# Tuning a nanobody against a transcriptional regulator

The target is a transcriptional regulator.

Target sequence: MEQLNPLTEFFRSIEKDQRISITHIGIFEALLQFRANQGNINPIKAYRHEIMKIAKITGPVTYHRCIKDLNEYGYINYIPKKNRNQKSVIYFLV

Starting nanobody, numbered sequentially along the chain: ELQLVESGGGLVQAGGSLTVSCAASGFTGDVIFLGWSRQAPGKERELVAGINKRGSLNYADTVKGRFTISRDNAKNTLYLQMNSLKPEDTAMYYCARLLYHRGTGEQEFYWGQGTQVTVSG

Predicted structure:
């Protein structure tokens, strides 16, 4: 059985999803890069600023909106941190 | 009442095979992800196999080529066939379902209580 890499699977998943923008794609790619840096684990635990740095995004509102969208649309499952000293948990569903 | 019940765990020698299964009941919403996770003592829980909304299969690198996830929709049961087992595969194996709640728009993982797989030798 041939397993596609997560990026290829993500692009196939969004092919007809007109709600997904270049910013969503960029943030998803940043999540994948962070995951790769951690040994391709699923889920990852990350601070918002770590992902924003990789994605080259300076606006936390844009980040949060896109993460919420990716979660709502079923590409990730996002479990936000309960306080500033804890990392958020992100499950990859593609 | 939502229930996930795993079964099929046990003790197996290295190089052996084992199939674990997960029967689901009471799920009336949209299930958008089906999966297996595992947790070894002192380790974080990790997803090892999944079926997403499109029906695409996903495997962790550490199990790729050895584990096969499948489902039987008529029995509402998820399976994980584990071949070429290694001592490193020793863990509690949990099945998971990600449910989309139409009323709230929220996603929620439901986990079973787990079935122990122990690989010796």
């Amino acid at each position: 059985m041939e397993q596609l890499n997560p990026l290829t699977e993500f692009f196939r998943s969004i092919e007809k999803d007109q709600r997904i923008s270049i910013t969503h794609i960029g943030i998803f790619e940043a999540l994948l890069q962070f995951r790769a840096n951690q040994g391709n684990i699923n889920p990852i635990k990350a601070y918002r600023h770590e992902i924003m740095k990789i994605a080259k995004i300076t606006g936390p509102v844009t980040y949060h909106r896109c993460i919420k969208d990716l979660n709502e649309y079923g590409y990730i499952n996002y479990i936000p941190k309960k306080n500033r000293n804890q990392k958020s948990v992100i499950y990859f569903l593609v | 009442e939502l229930q996930l019940v795993e079964s099929g765990g046990g003790l197996v020698q290295a190089g052996g095979s084992l199939t674990v299964s997960c029967a689901a009941s009471g799920f009336t919403g949209d299930v958008i992800f089906l999966g297996w996770s595992r947790q070894a003592p002192g380790k974080e829980r990790e997803l090892v196999a999944g079926i997403n909304k499109r029906g695409s299969l996903n495997y962790a690198d550490t199990v790729k080529g050895r584990f096969t996830i499948s489902r039987d929709n008529a029995k509402n049961t998820l399976y994980l066939q584990m071949n070429s087992l290694k001592p490193e595969d020793t863990a509690m194996y949990y099945c998971a379902r990600l449910l989309y709640h139409r009323g709230t728009g929220e996603q929620e993982f439901y986990w079973g209580q787990g079935t122990q797989v122990t690989v010796s030798g």

All structures and binding outcomes here are computed, not measured.

## 1. F109W

Binder F109, in CDR3, rests against target N77 and Y91. The mutant is predicted to associate more readily than the starting design and becomes the template, the best design so far. W109 keeps that packing and hydrogen-bonds to N77, so its larger ring and indole NH probably both help.

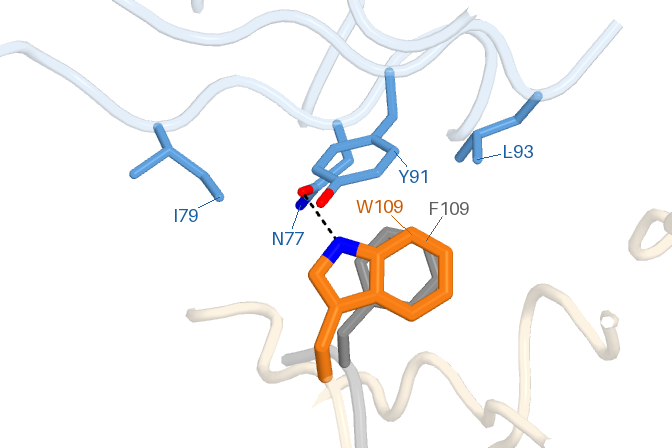
F109W beside target N77, Y91 and L93, with the old side chain gray, the new one orange and target residues blue. Here and below, any dashes link polar atoms that lie close in one sampled model; the text follows the consensus of the predictions, so the two can differ.

## 2. N58Y/Q107K

Binder N58 (CDR2) hydrogen-bonds to the target's V94 backbone, and Q107 (CDR3) to target N77 and the N71 backbone. The mutant is a weaker predicted hit than the template, which stays.

Y58 reaches target R35 and N42, and K107 bonds to target N71 and the I76 backbone. These gains may not repay the lost bonds to V94 and N77, especially as W109 also leaves N77.

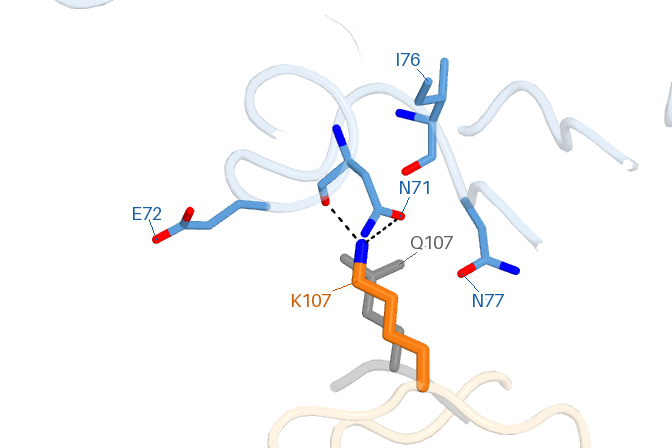
Q107K beside target N71, I76 and N77.

## 3. F33Y/S56Q/Q107N

Binder F33 (CDR1) lies against target L93, S56 (CDR2) grazes target E9, and Q107 bonds to target N71 and N77. The substitutions are predicted to weaken binding greatly and are set aside. No reliable binding geometry emerges, so contacts cannot explain why.

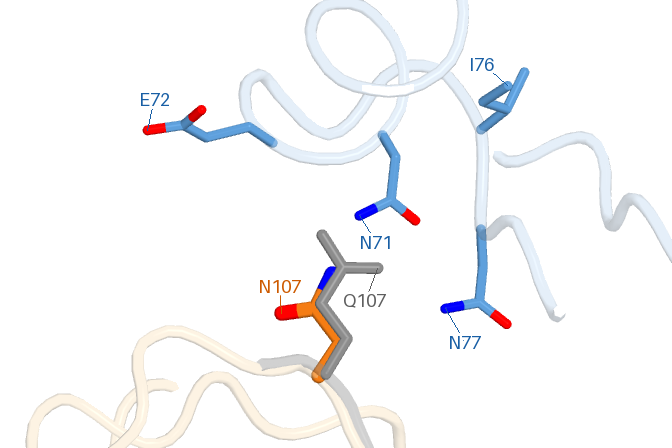
Q107N overlaid on the template's pose, near target N71 and N77.

## 4. R54S/Q107R

Binder R54 (CDR2) leans on target S13, while Q107 bonds to target N71 and N77. With this pair, modelled association deteriorates sharply, and the template stays. The mutant cannot be placed reliably; shortening 54 or adding charge at 107 could be responsible.

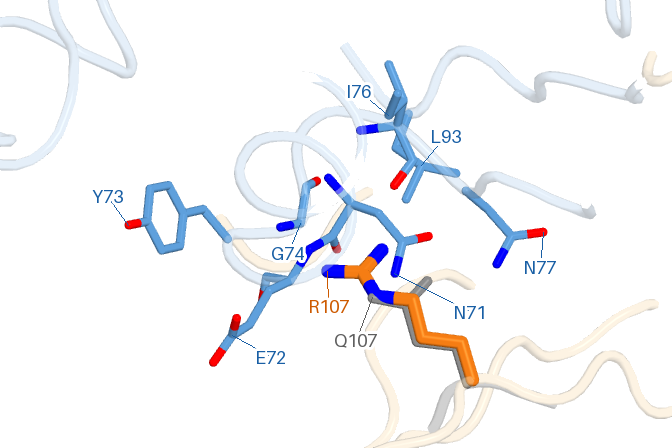
Q107R overlaid on the template's pose, near target N71, E72 and N77.

## 5. F33M/S56K

Binder F33 touches target L93, and S56 only brushes target E9. What this pair does is reduce predicted binding, so it is dropped.

M33 still meets L93, and K56 forms a salt bridge with E9, so the contacts do not explain the loss. Exposed salt bridges often contribute little, and flexible methionine may pack less well than a ring.

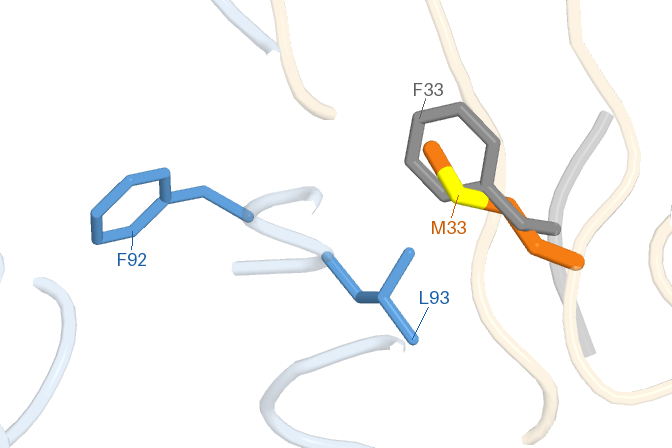
F33M beside target F92 and L93.

## 6. N58S/Y59T

Binder N58 bonds to the target's V94 backbone; its CDR2 neighbour Y59 has no lasting target contact in the template. This mutant is expected to bind far more loosely and is discarded. Its placement is uncertain, though serine may fall short of V94, or Y59 may support the loop.

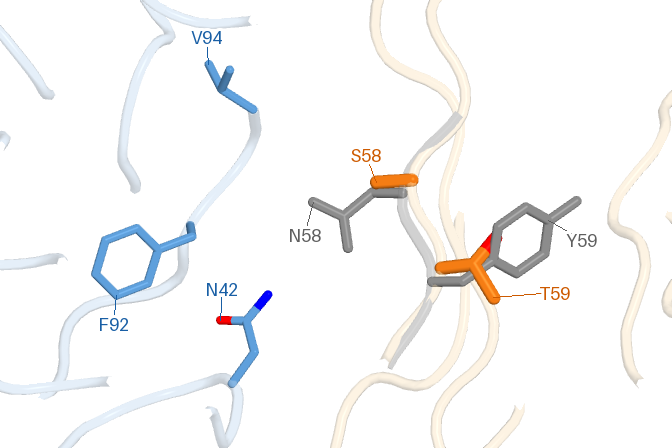
N58S/Y59T overlaid on the template's pose, near target N42, F92 and V94.

## 7. N52V/Q107Y/W109M

Binder N52 (CDR2) hydrogen-bonds to the target's L93 backbone. Q107 bonds to target N71 and N77, and W109 engages target N77 and Y91. The mutant is predicted to associate far less readily than the template, which stays. With no dependable structure and several sites disturbed, no substitution can be singled out.

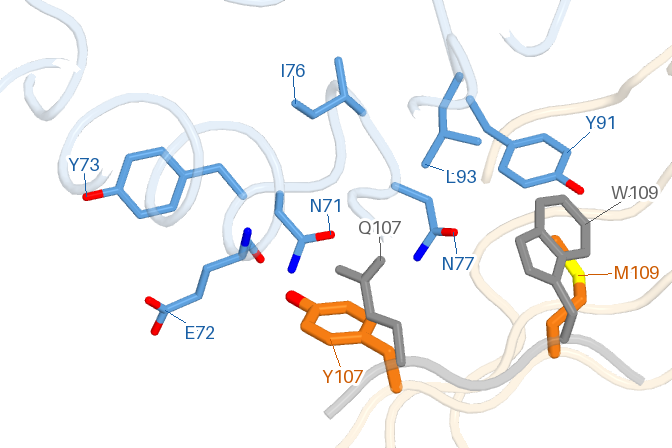
Q107Y/W109M overlaid on the template's pose, near target N71, N77 and Y91.

## 8. N52I/R54H/Y59Q

In the binder's CDR2, N52 bonds to the target's L93 backbone, R54 touches target S13, and Y59 has no persistent partner. The mutant is a much weaker predicted hit and is dropped. Its geometry is unresolved, but isoleucine cannot replace asparagine's hydrogen bond, which may contribute.

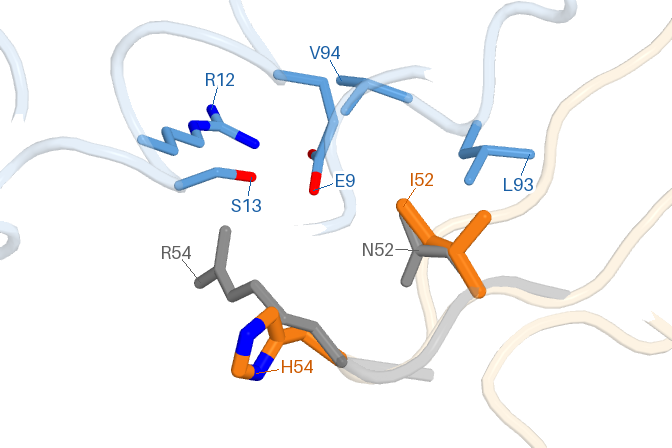
N52I/R54H overlaid on the template's pose, near target S13 and L93.

## 9. N58L/W109L

Binder N58 bonds to the target's V94 backbone, and W109 covers target N77 and Y91. The leucines are predicted to weaken binding greatly, so the template stays. No trustworthy complex emerges; losing hydrogen-bonding groups and a broad ring is a plausible cause.

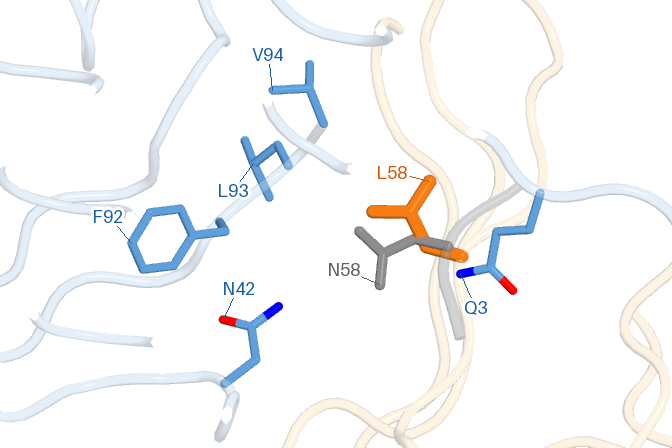
N58L beside target N42, F92 and V94.

## 10. R54Y/S56Q/Q107N

Binder R54 touches target S13, S56 grazes target E9, and Q107 bonds to target N71 and N77. With these substitutions, modelled association improves, and the mutant becomes the template.

Y54 hydrogen-bonds to target R19 and the Y73 backbone and lies against target Y75. The longer Q56 takes over S13, adding a hydrogen bond. N107 keeps only the N77 bond, while binder L98 leaves target L93 and W109 leaves N77.

S56Q and Q107N also appeared in mutant 3, so their value seems to depend on context. Tyrosine's ring and hydroxyl at 54 may make the difference, but R54Y is never tested alone.

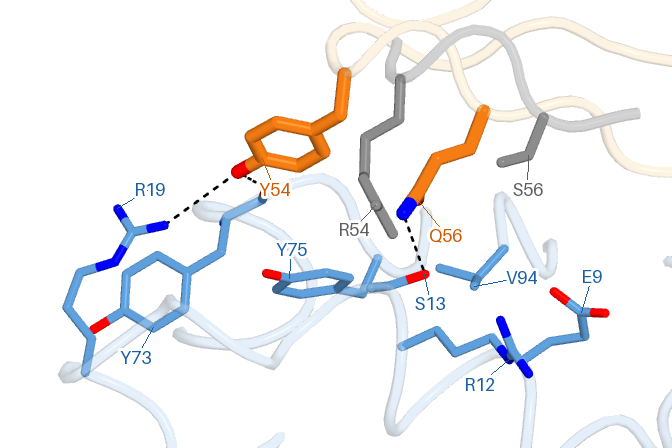
R54Y/S56Q beside target S13, R19, Y73 and Y75.

## 11. F33Y/Y100R

Binder F33 rests on target L93, while Y100 (CDR3) makes no consistent contact. What this pair does is boost predicted binding, and both substitutions enter the template.

Y33 stays on L93. R100 lies along target E72 and hydrogen-bonds to its backbone, although binder N58 loses its bond to target V94. A long, positive side chain beside a glutamate plausibly helps, but the two effects cannot be separated.

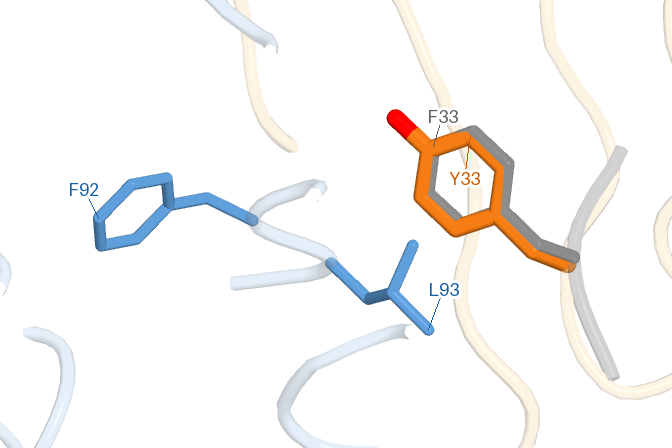
F33Y beside target F92 and L93.

## 12. W109I

Binder W109 now sits against target Y91 and L93. This mutant is expected to bind far more loosely and is discarded. It has no reliable placement, but the lone substitution ties the loss to position 109. A small, branched side chain probably cannot cover the surface that indole does.

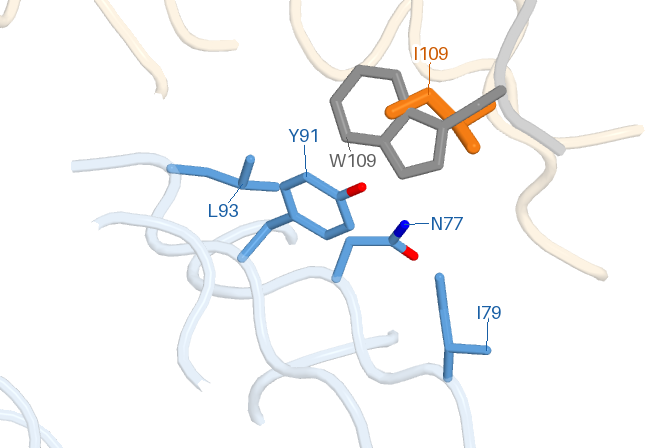
W109I beside target N77, Y91 and L93.

## 13. Y54N/W109Y

Binder Y54 engages target Y75 and the Y73 backbone, and W109 meets target Y91 and L93. The mutant is predicted to associate far less readily than the template, which stays. The geometry is uncertain, but both side chains shrink and may lose packing.

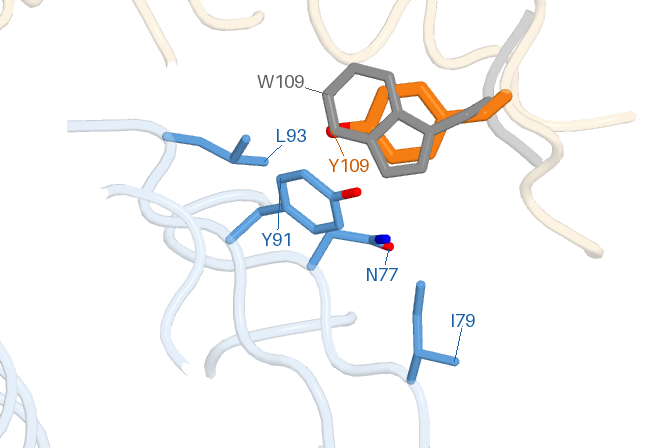
W109Y overlaid on the template's pose, near target Y91 and L93.

## 14. N52I/Y54I

Binder N52 and Y54 bond to the target backbone at L93 and Y73 respectively, and Y54 also touches target Y75. The mutant is a much weaker predicted hit and is dropped.

I52 touches L93 without a hydrogen bond, and I54 disengages. Binder Q56 loses its packing with target S13, and N107 its bond to target N77. Renewed contacts from binder L98 to L93 and W109 to N77 apparently cannot compensate.

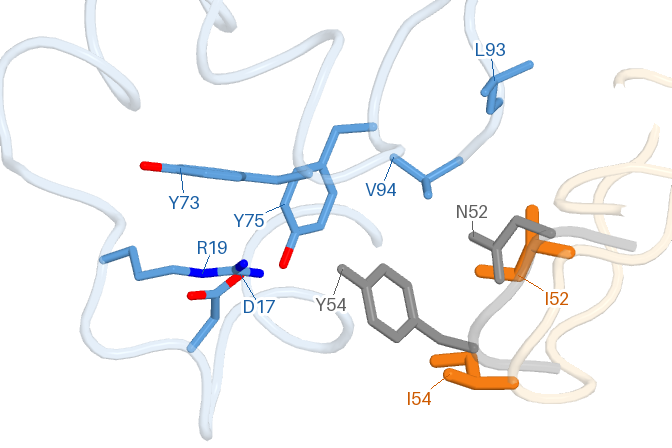
N52I/Y54I beside target Y73, Y75 and L93.

## 15. Y54N/R100N

Binder Y54 contacts target Y73 and Y75, and R100 contacts target E72. The asparagines are predicted to weaken binding greatly, so the template stays.

N54 merely brushes target S13, and N100 finds no steady partner, probably because both are too short. Binder K53 picks up the Y73 backbone, and the other contacts shift as in mutant 14.

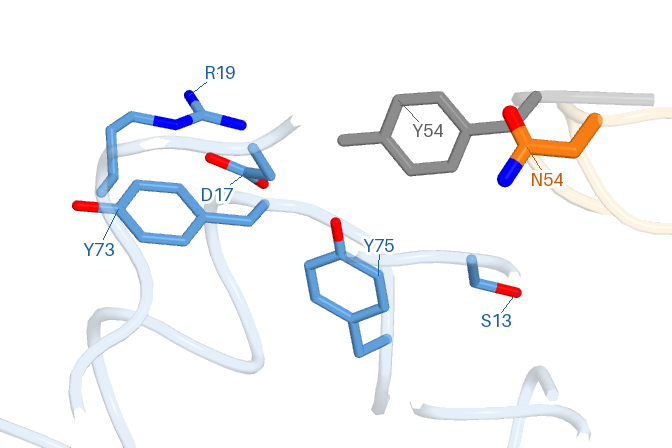
Y54N beside target S13, Y73 and Y75.

## 16. Y33L/N58Y/W109L

Binder Y33 rests on target L93, N58 on target V94, and W109 on target Y91 and L93. With these substitutions, modelled association deteriorates sharply, and the template stays. No dependable structure results. Losing tryptophan is a likely contributor, given mutant 12.

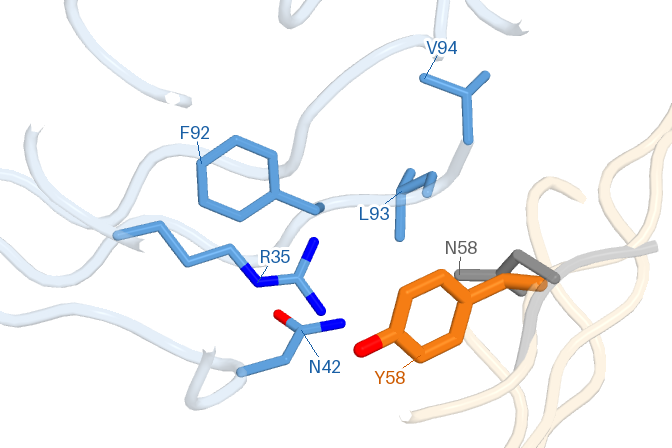
N58Y overlaid on the template's pose, near target R35, N42 and V94.

## 17. Y33F/W109F

Binder Y33 and W109 both touch target L93, and W109 also meets target Y91. Restoring the original phenylalanines reduces predicted binding greatly, so neither is kept.

F33 still touches L93, F109 lies against target N77 and Y91, and binder Q56 loses its hydrogen bond to target S13. As mutant 1 suggests, the smaller ring probably serves less well at 109, though Y33F may contribute.

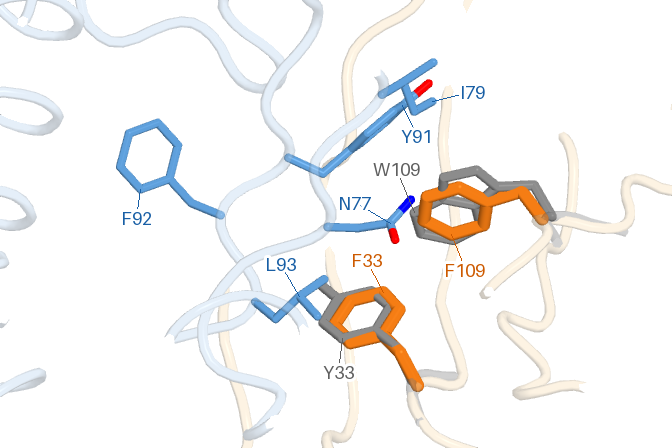
Y33F/W109F beside target N77, Y91 and L93.

## What this target wants from a binder

The best design is mutant 11, carrying F33Y/R54Y/S56Q/Y100R/Q107N/F109W. It is predicted to bind far better than the start, with moderate confidence in its modelled interface.

Final sequence: ELQLVESGGGLVQAGGSLTVSCAASGFTGDVIYLGWSRQAPGKERELVAGINKYGQLNYADTVKGRFTISRDNAKNTLYLQMNSLKPEDTAMYYCARLLRHRGTGENEWYWGQGTQVTVSG

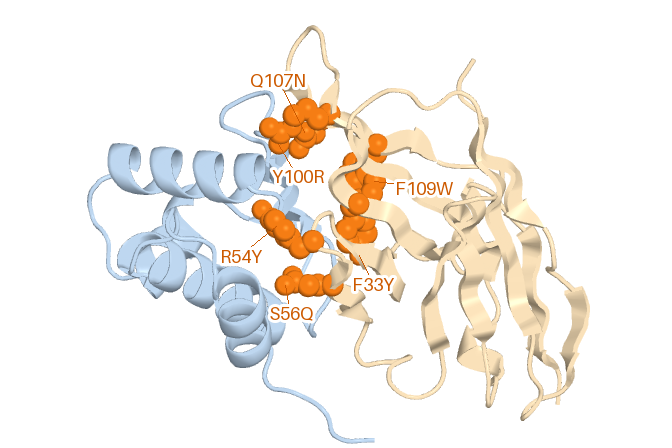
The final complex, with the target pale blue, the binder pale orange and substituted side chains as orange spheres.

The predictions most clearly favor tryptophan at binder position 109, against target Y91 and L93. From combined substitutions, they also favor tyrosine at 54 for target Y73 and Y75, arginine at 100 for target E72, and an aromatic ring at 33 for target L93.

Neutral amides appear to suit the remaining polar sites: binder N52 at the target's L93 backbone, Q56 at target S13, N58 at target V94, and N107 at target N77. Binder E44, L47 and L98 also carry the interface, meeting target K45, N42 with Y91, and N77 respectively, but are never varied.

The predictions disfavor smaller residues at 109, even aromatic ones, and combinations that make 52 aliphatic, replace N58 or Y54, or put a positive charge at 107. A new hydrogen bond or salt bridge does not by itself ensure better predicted binding.